# Editing a minibinder against a Bacillaceae DUF3889 protein

A tyrosine on a β-strand, offering both its backbone and its ring to a partner, marked the centre of the site on this target, a DUF3889 domain-containing protein from Bacillaceae.

Target sequence: MNKLSKILSLSLLLCLMIMTMNFQNVKAQQPDYAKWGQMAIGEIKKKYADSEVTEYEYLGRTTVSNSKSRDTFDFVVKKNTEKNIVRVYVFFNPQTNQLINIQTKLIQQ

Starting 72-residue minibinder: QNPNEPGEYYEVEYETEKGHIKTYLKYVPESEAKTPAEKKAYLQNFVKELKAKGKIPEDQTDIRIVLSGYNQ

That tyrosine was target Y56. The binder's second strand lay alongside it, with I21, T23 and L25 forming backbone hydrogen bonds to target Y58, Y56 and T54, respectively. All structures and outcomes here came from computed predictions, not from measurements. Each candidate was made from, and compared with, the working design, meaning the best binder so far.

## Candidate 1

I21M, Y24W, K48I and L67F together scored far below the starting design. On the pairing strand, binder I21 had rested against target Y33 and Y58, and Y24 against target E55. Longer or bulkier side chains may have disturbed that fit, but no reliable complex emerged to confirm it.

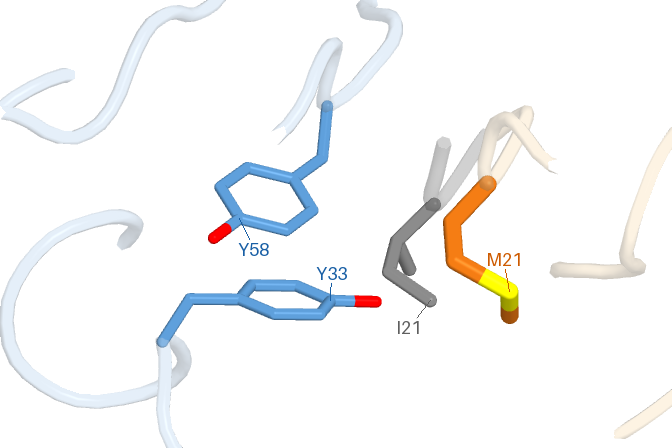
I21M beside target Y33 and Y58, with the old side chain gray, the new one orange and target residues blue. Here and below, any dashes link polar atoms that lie close in one sampled model; some don't hold up in repeat predictions, and the text doesn't count them.

## Candidate 2

I63Y, R64K and I65Y, in and just before the third strand, were predicted to diminish binding greatly. Binder I65 had made a hydrophobic contact with target F23, which tyrosine did not keep. Position 64 only grazed the target either way, and a new hydrogen bond from binder Y24 to target E55 did not compensate.

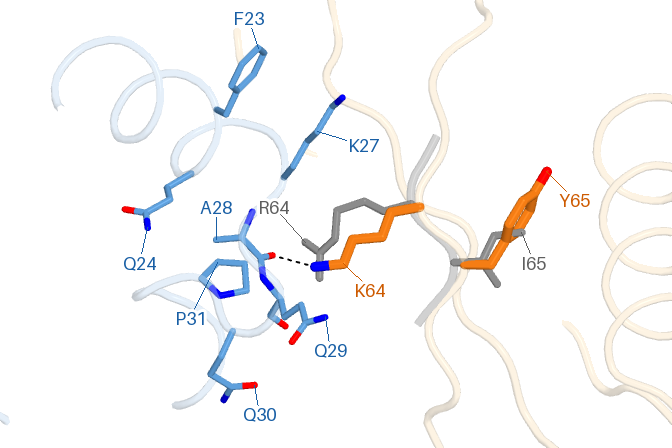
R64K and I65Y near target F23, Q24 and K27 through P31.

## Candidate 3

Predicted affinity was much lower with H20L, K48V and R64Y. Leucine preserved the packing of binder H20 against target E57 and L59, but could not replace its hydrogen bond to E57. That loss plausibly mattered, although the binder also shifted and the other edits may have contributed.

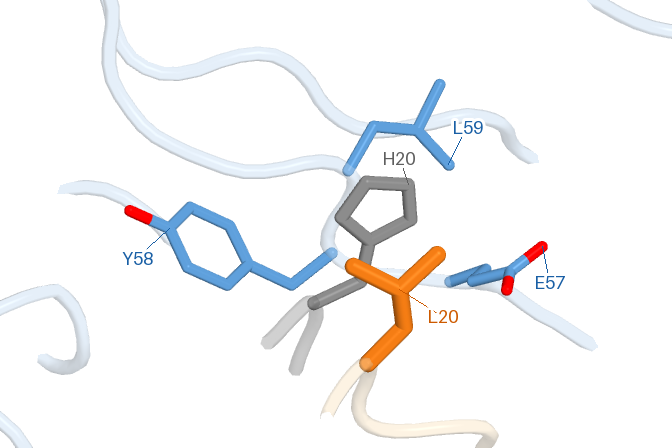
H20L beside target E57, Y58 and L59.

## Candidate 4

The candidate carrying L25F, K48R and I63T was inferior by the score. At the end of the pairing strand, phenylalanine kept the backbone bond to target T54 and extended its packing to target E55 and Y56. However, the binder moved and its E11 stopped packing against target Y56, suggesting that the ring was awkward to accommodate.

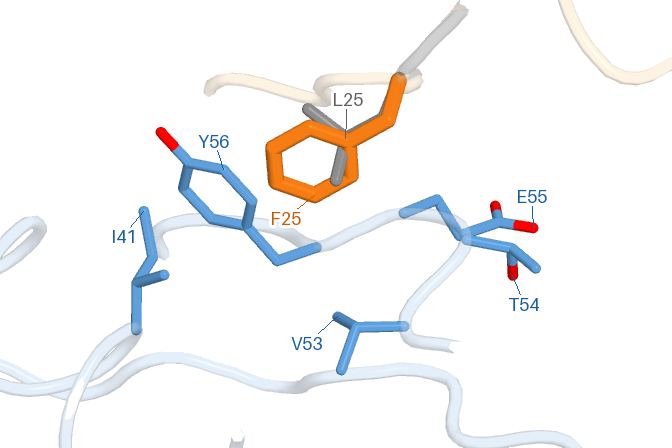
L25F with target I41 and V53 through Y56, the old binder overlaid on the new pose.

## Candidate 5

L25H, Q44V and R64Y scored far below the working design. Binder L25 had nestled against target V53 and T54, where a polar histidine may fit poorly. The new complex could not be modelled reliably, so the cause remained uncertain.

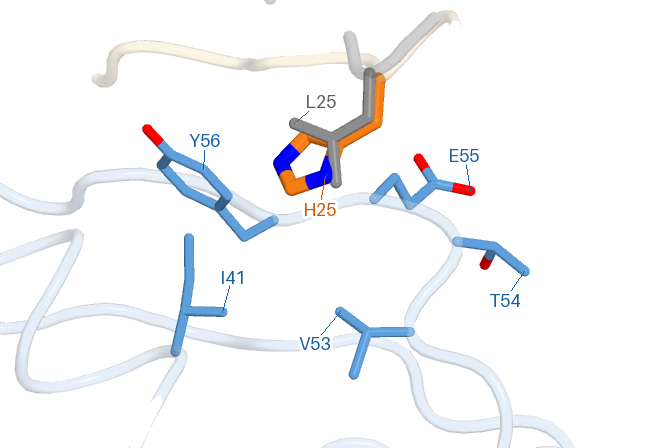
L25H with target I41 and V53 through Y56.

## Candidate 6

With I21Q, Y24R and I65V, predicted affinity was far lower. No dependable binding arrangement was found. Glutamine put a polar amide where binder I21 had met the rings of target Y33 and Y58, a plausible penalty that could not be separated from the other edits.

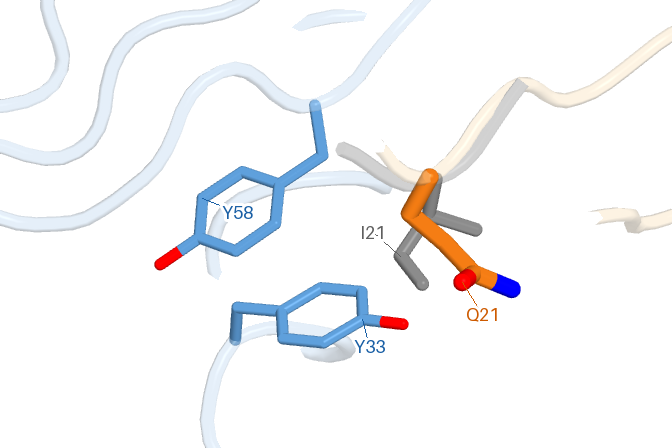
I21Q with target Y33 and Y58, the variant overlaid on the earlier pose.

## Candidate 7

E11V, Y24F and V66M were predicted to boost binding. On the third strand, methionine reached target P31, whereas the shorter valine had lacked a steady partner. Binder F24 still lay against target E55, while V11 gave up a hydrogen bond to target Y56. The binder shifted, and its E13 gained a hydrogen bond to target Y33. The gains presumably outweighed the loss, and all three edits entered the working design.

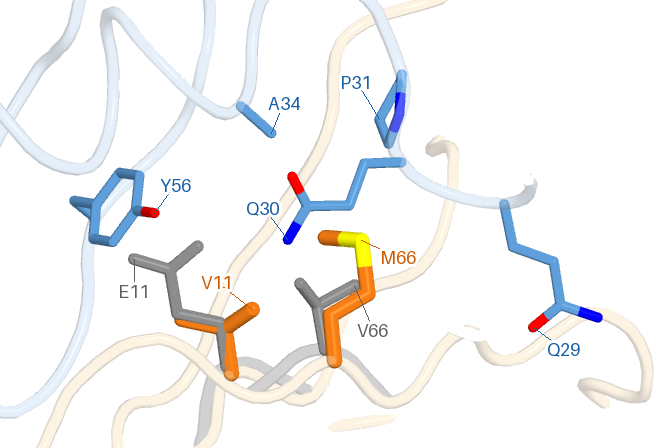
E11V and V66M near target Q30, P31 and Y56, the old binder overlaid on the new pose.

## Candidate 8

L25F, A41K and M66V gave a markedly inferior design by the score. Binder L25 had by now settled against target I41, a contact that phenylalanine lost. Valine at binder position 66 met target Q30 instead of P31. Either loss of nonpolar packing could have contributed.

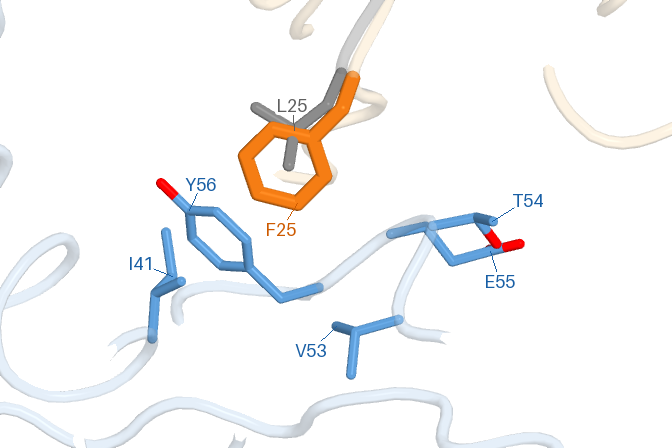
L25F with target I41 and V53 through Y56, the old binder overlaid on the new pose.

## Candidate 9

F24Y, L25F and M66V were predicted to diminish binding sharply. The replaced residues had touched target E55, I41 and P31, among others, but the new complex was too uncertain to interpret. The edits shared with the previous candidate, L25F and M66V, were the natural suspects.

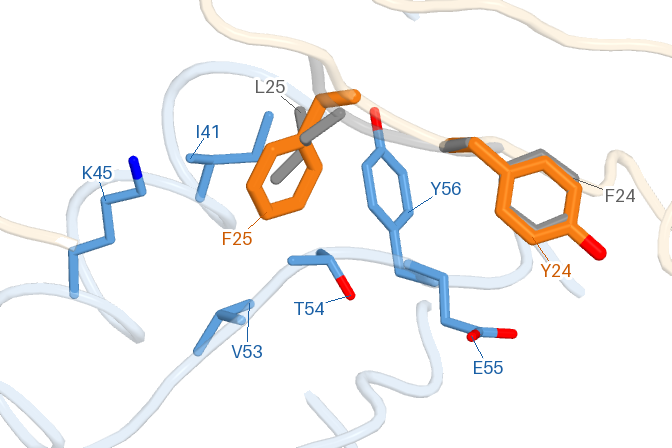
L25F and F24Y near target I41, T54, E55 and Y56, the variant overlaid on the earlier pose.

## Candidate 10

E13A, L67F and S68G scored below the working design. Alanine removed the first strand's hydrogen bond to target Y33. A backbone hydrogen bond to target Q38 merely passed from binder position 68 to 67, leaving the lost Y33 bond as the likelier explanation.

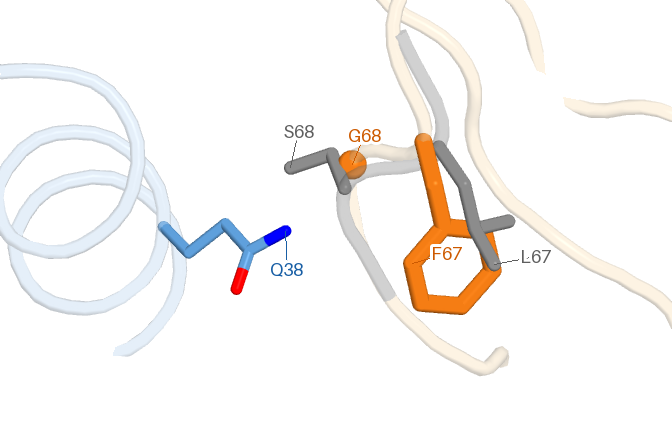
L67F and S68G beside target Q38, the old binder overlaid on the new pose.

## Candidate 11

Predicted affinity was higher with V11E, T23I and F24Y. Restoring binder E11 recovered its hydrogen bond to target Y56. I23 kept the backbone pairing with that same tyrosine and offered its ring a more hydrophobic neighbour, still β-branched as suits a strand. Binder Y24 stayed against target E55, with which binder K22 gained a salt bridge, and binder Y70 reached target I41. The edits were carried forward together, their individual shares unresolved.

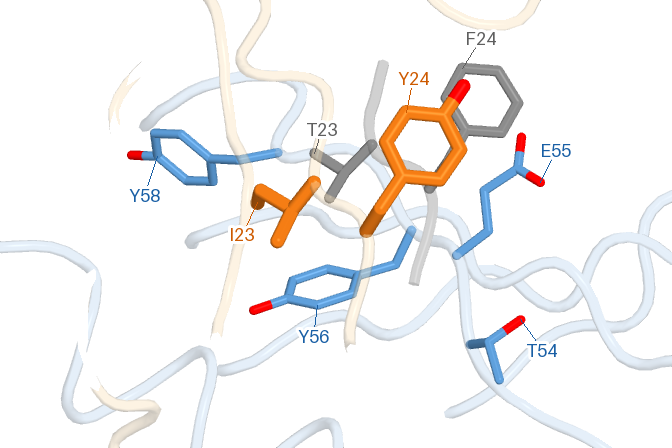
T23I and F24Y beside target T54, E55, Y56 and Y58.

## Candidate 12

The combination of E13L, Y24R, R64K and Q72E was inferior by the score. Binder R24 formed a salt bridge with target E55, but binder K22 lost its own, so one ion pair simply replaced another. Leucine at binder position 13 also forfeited the hydrogen bond to target Y33, which may have tipped the balance.

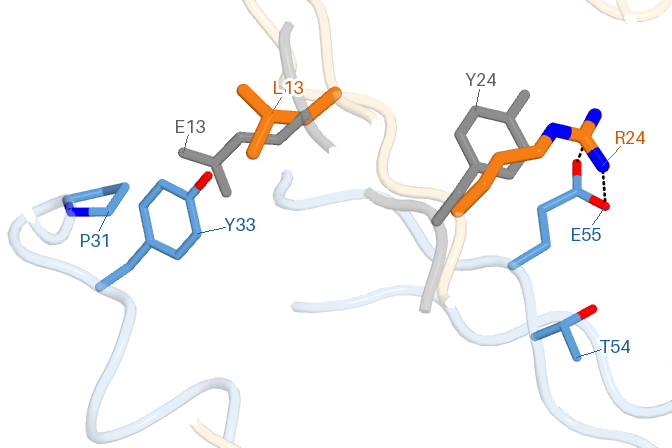
Y24R and E13L near target P31, Y33, T54 and E55.

## Candidate 13

Q1H, E13R, I21V and G69P scored above the working design. Binder R13 preserved the hydrogen bond to target Y33 despite the reversed charge, and V21 retained the packing against target Y33 and Y58. Where glycine had only brushed target Q38, proline lay against target Q38 and I41, perhaps also stiffening the loop.

As the binder shifted, its L25 added contacts with target V53 and Y56, and its Y70 gained a backbone hydrogen bond to target K45. Binder H1 had no steady partner. All four edits were kept, though none could be credited alone.

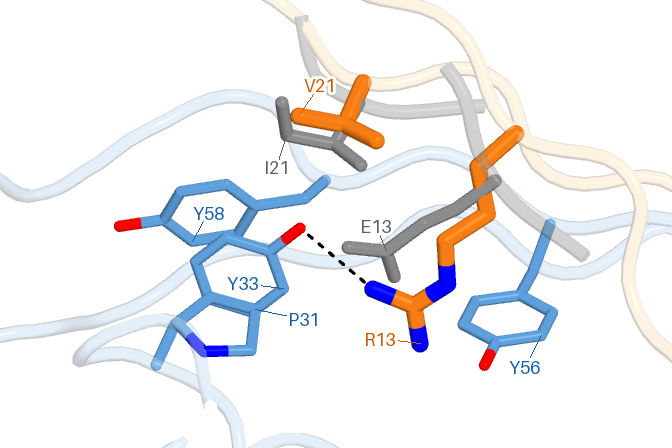
I21V and E13R near target P31, Y33, Y56 and Y58.

## Candidate 14

E11V, R13Y and L25I were predicted to diminish binding. The first strand lost its hydrogen bonds to both target Y56 and Y33. In the shifted complex, neither I25 nor Y70 of the binder reached target V53, so polar and hydrophobic losses probably combined.

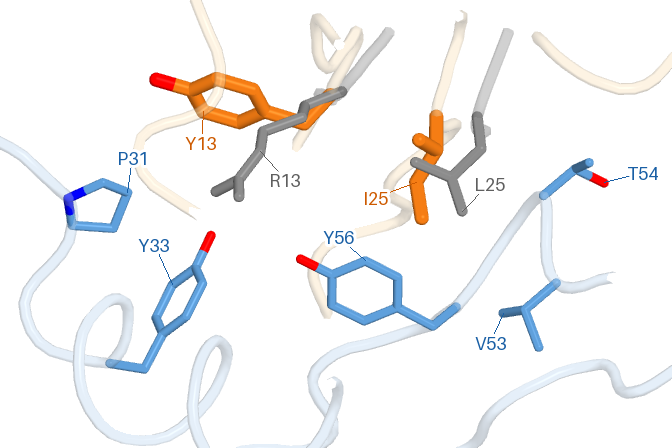
L25I and R13Y near target P31, Y33, V53, T54 and Y56.

## Candidate 15

I23V, Q44R and K55E left predicted affinity essentially unchanged. Valine maintained the pairing and packing with target Y56, while the binder's new E55 sat near the like-charged target E55. The binder's tail rearranged, losing contacts at P69 and Y70 but gaining hydrogen bonds from N71 to target Q38 and from Q72 to target K45. These effects may have cancelled, and the edits were not retained.

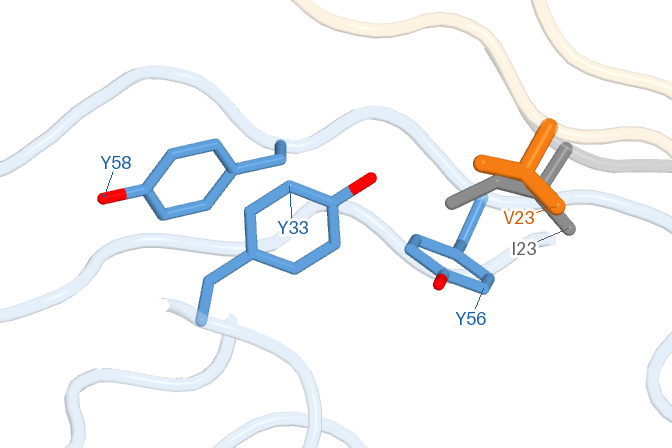
I23V beside target Y33, Y56 and Y58.

## Candidate 16

H20I, L25V, K40F and N71D gave a lower predicted affinity. Isoleucine could not reproduce the hydrogen bonds from binder H20 to target E57 and the L59 backbone, and the shorter V25 no longer reached target V53. A new salt bridge from binder D71 to target K45 and added contacts with target Q30 apparently fell short of compensating.

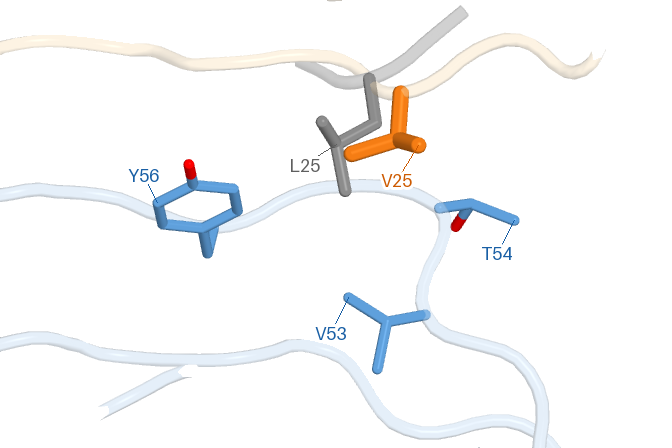
L25V beside target V53, T54 and Y56.

## Candidate 17

With H20F, I23V, K39L and I65Q, the design was far inferior by the score. Phenylalanine covered target E57 and L59 but lacked histidine's hydrogen bonds. The binder moved, also losing bonds to target Y33 and K45. Since I23V had appeared in a neutral candidate, H20F seemed the likelier cause, although the remaining edits could have affected the fold.

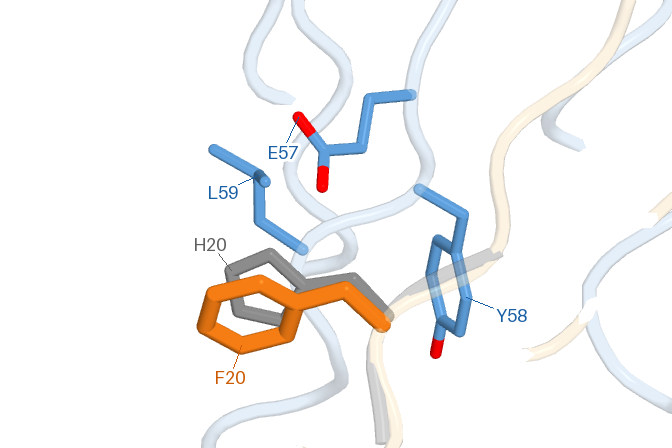
H20F beside target E57, Y58 and L59.

## Candidate 18

K22Y, T61M and Y70E scored far below the working design. K22Y removed the positive charge paired with target E55, and Y70E placed a carboxylate where a ring had covered target I41, K45 and V53. Both were plausible penalties, but no trustworthy complex was available to distinguish them.

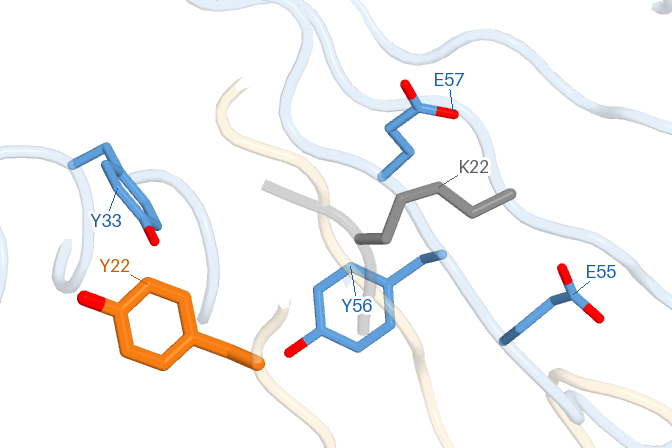
K22Y near target Y33, E55, Y56 and E57, the variant overlaid on the earlier pose.

## What the predictions favored

Candidate 13 was the best design overall, scoring far above the start with a confidently predicted interface. Its net edits were Q1H, E13R, I21V, T23I, V66M and G69P.

Final sequence: HNPNEPGEYYEVRYETEKGHVKIYLKYVPESEAKTPAEKKAYLQNFVKELKAKGKIPEDQTDIRIMLSPYNQ

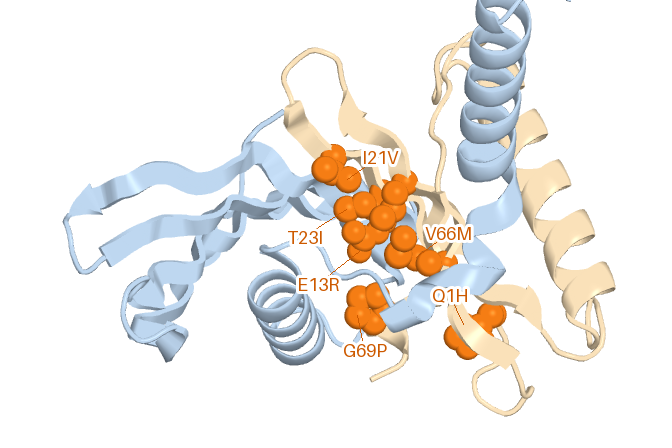
The final complex, with the target pale blue, the binder pale orange and side chains that differ from the start as orange spheres.

The predictions favored a binder strand paired with target T54, Y56 and Y58 and carrying aliphatic side chains: valine or isoleucine at positions 21 and 23, and leucine at 25. Around these, they favored histidine at 20 for hydrogen bonding to target E57, with lysine at 22 and tyrosine or phenylalanine at 24 against target E55. Hydrogen-bonding residues at binder positions 11 and 13 engaged target Y56 and Y33, while binder P69 and Y70 covered the helix around target I41.

Because edits came in groups, the changes to avoid were inferences: nonpolar replacements for binder H20, long or polar residues at 21, any tested substitute for L25, loss of the hydrogen bond from 13, and removal of the K22 charge together with the Y70 ring.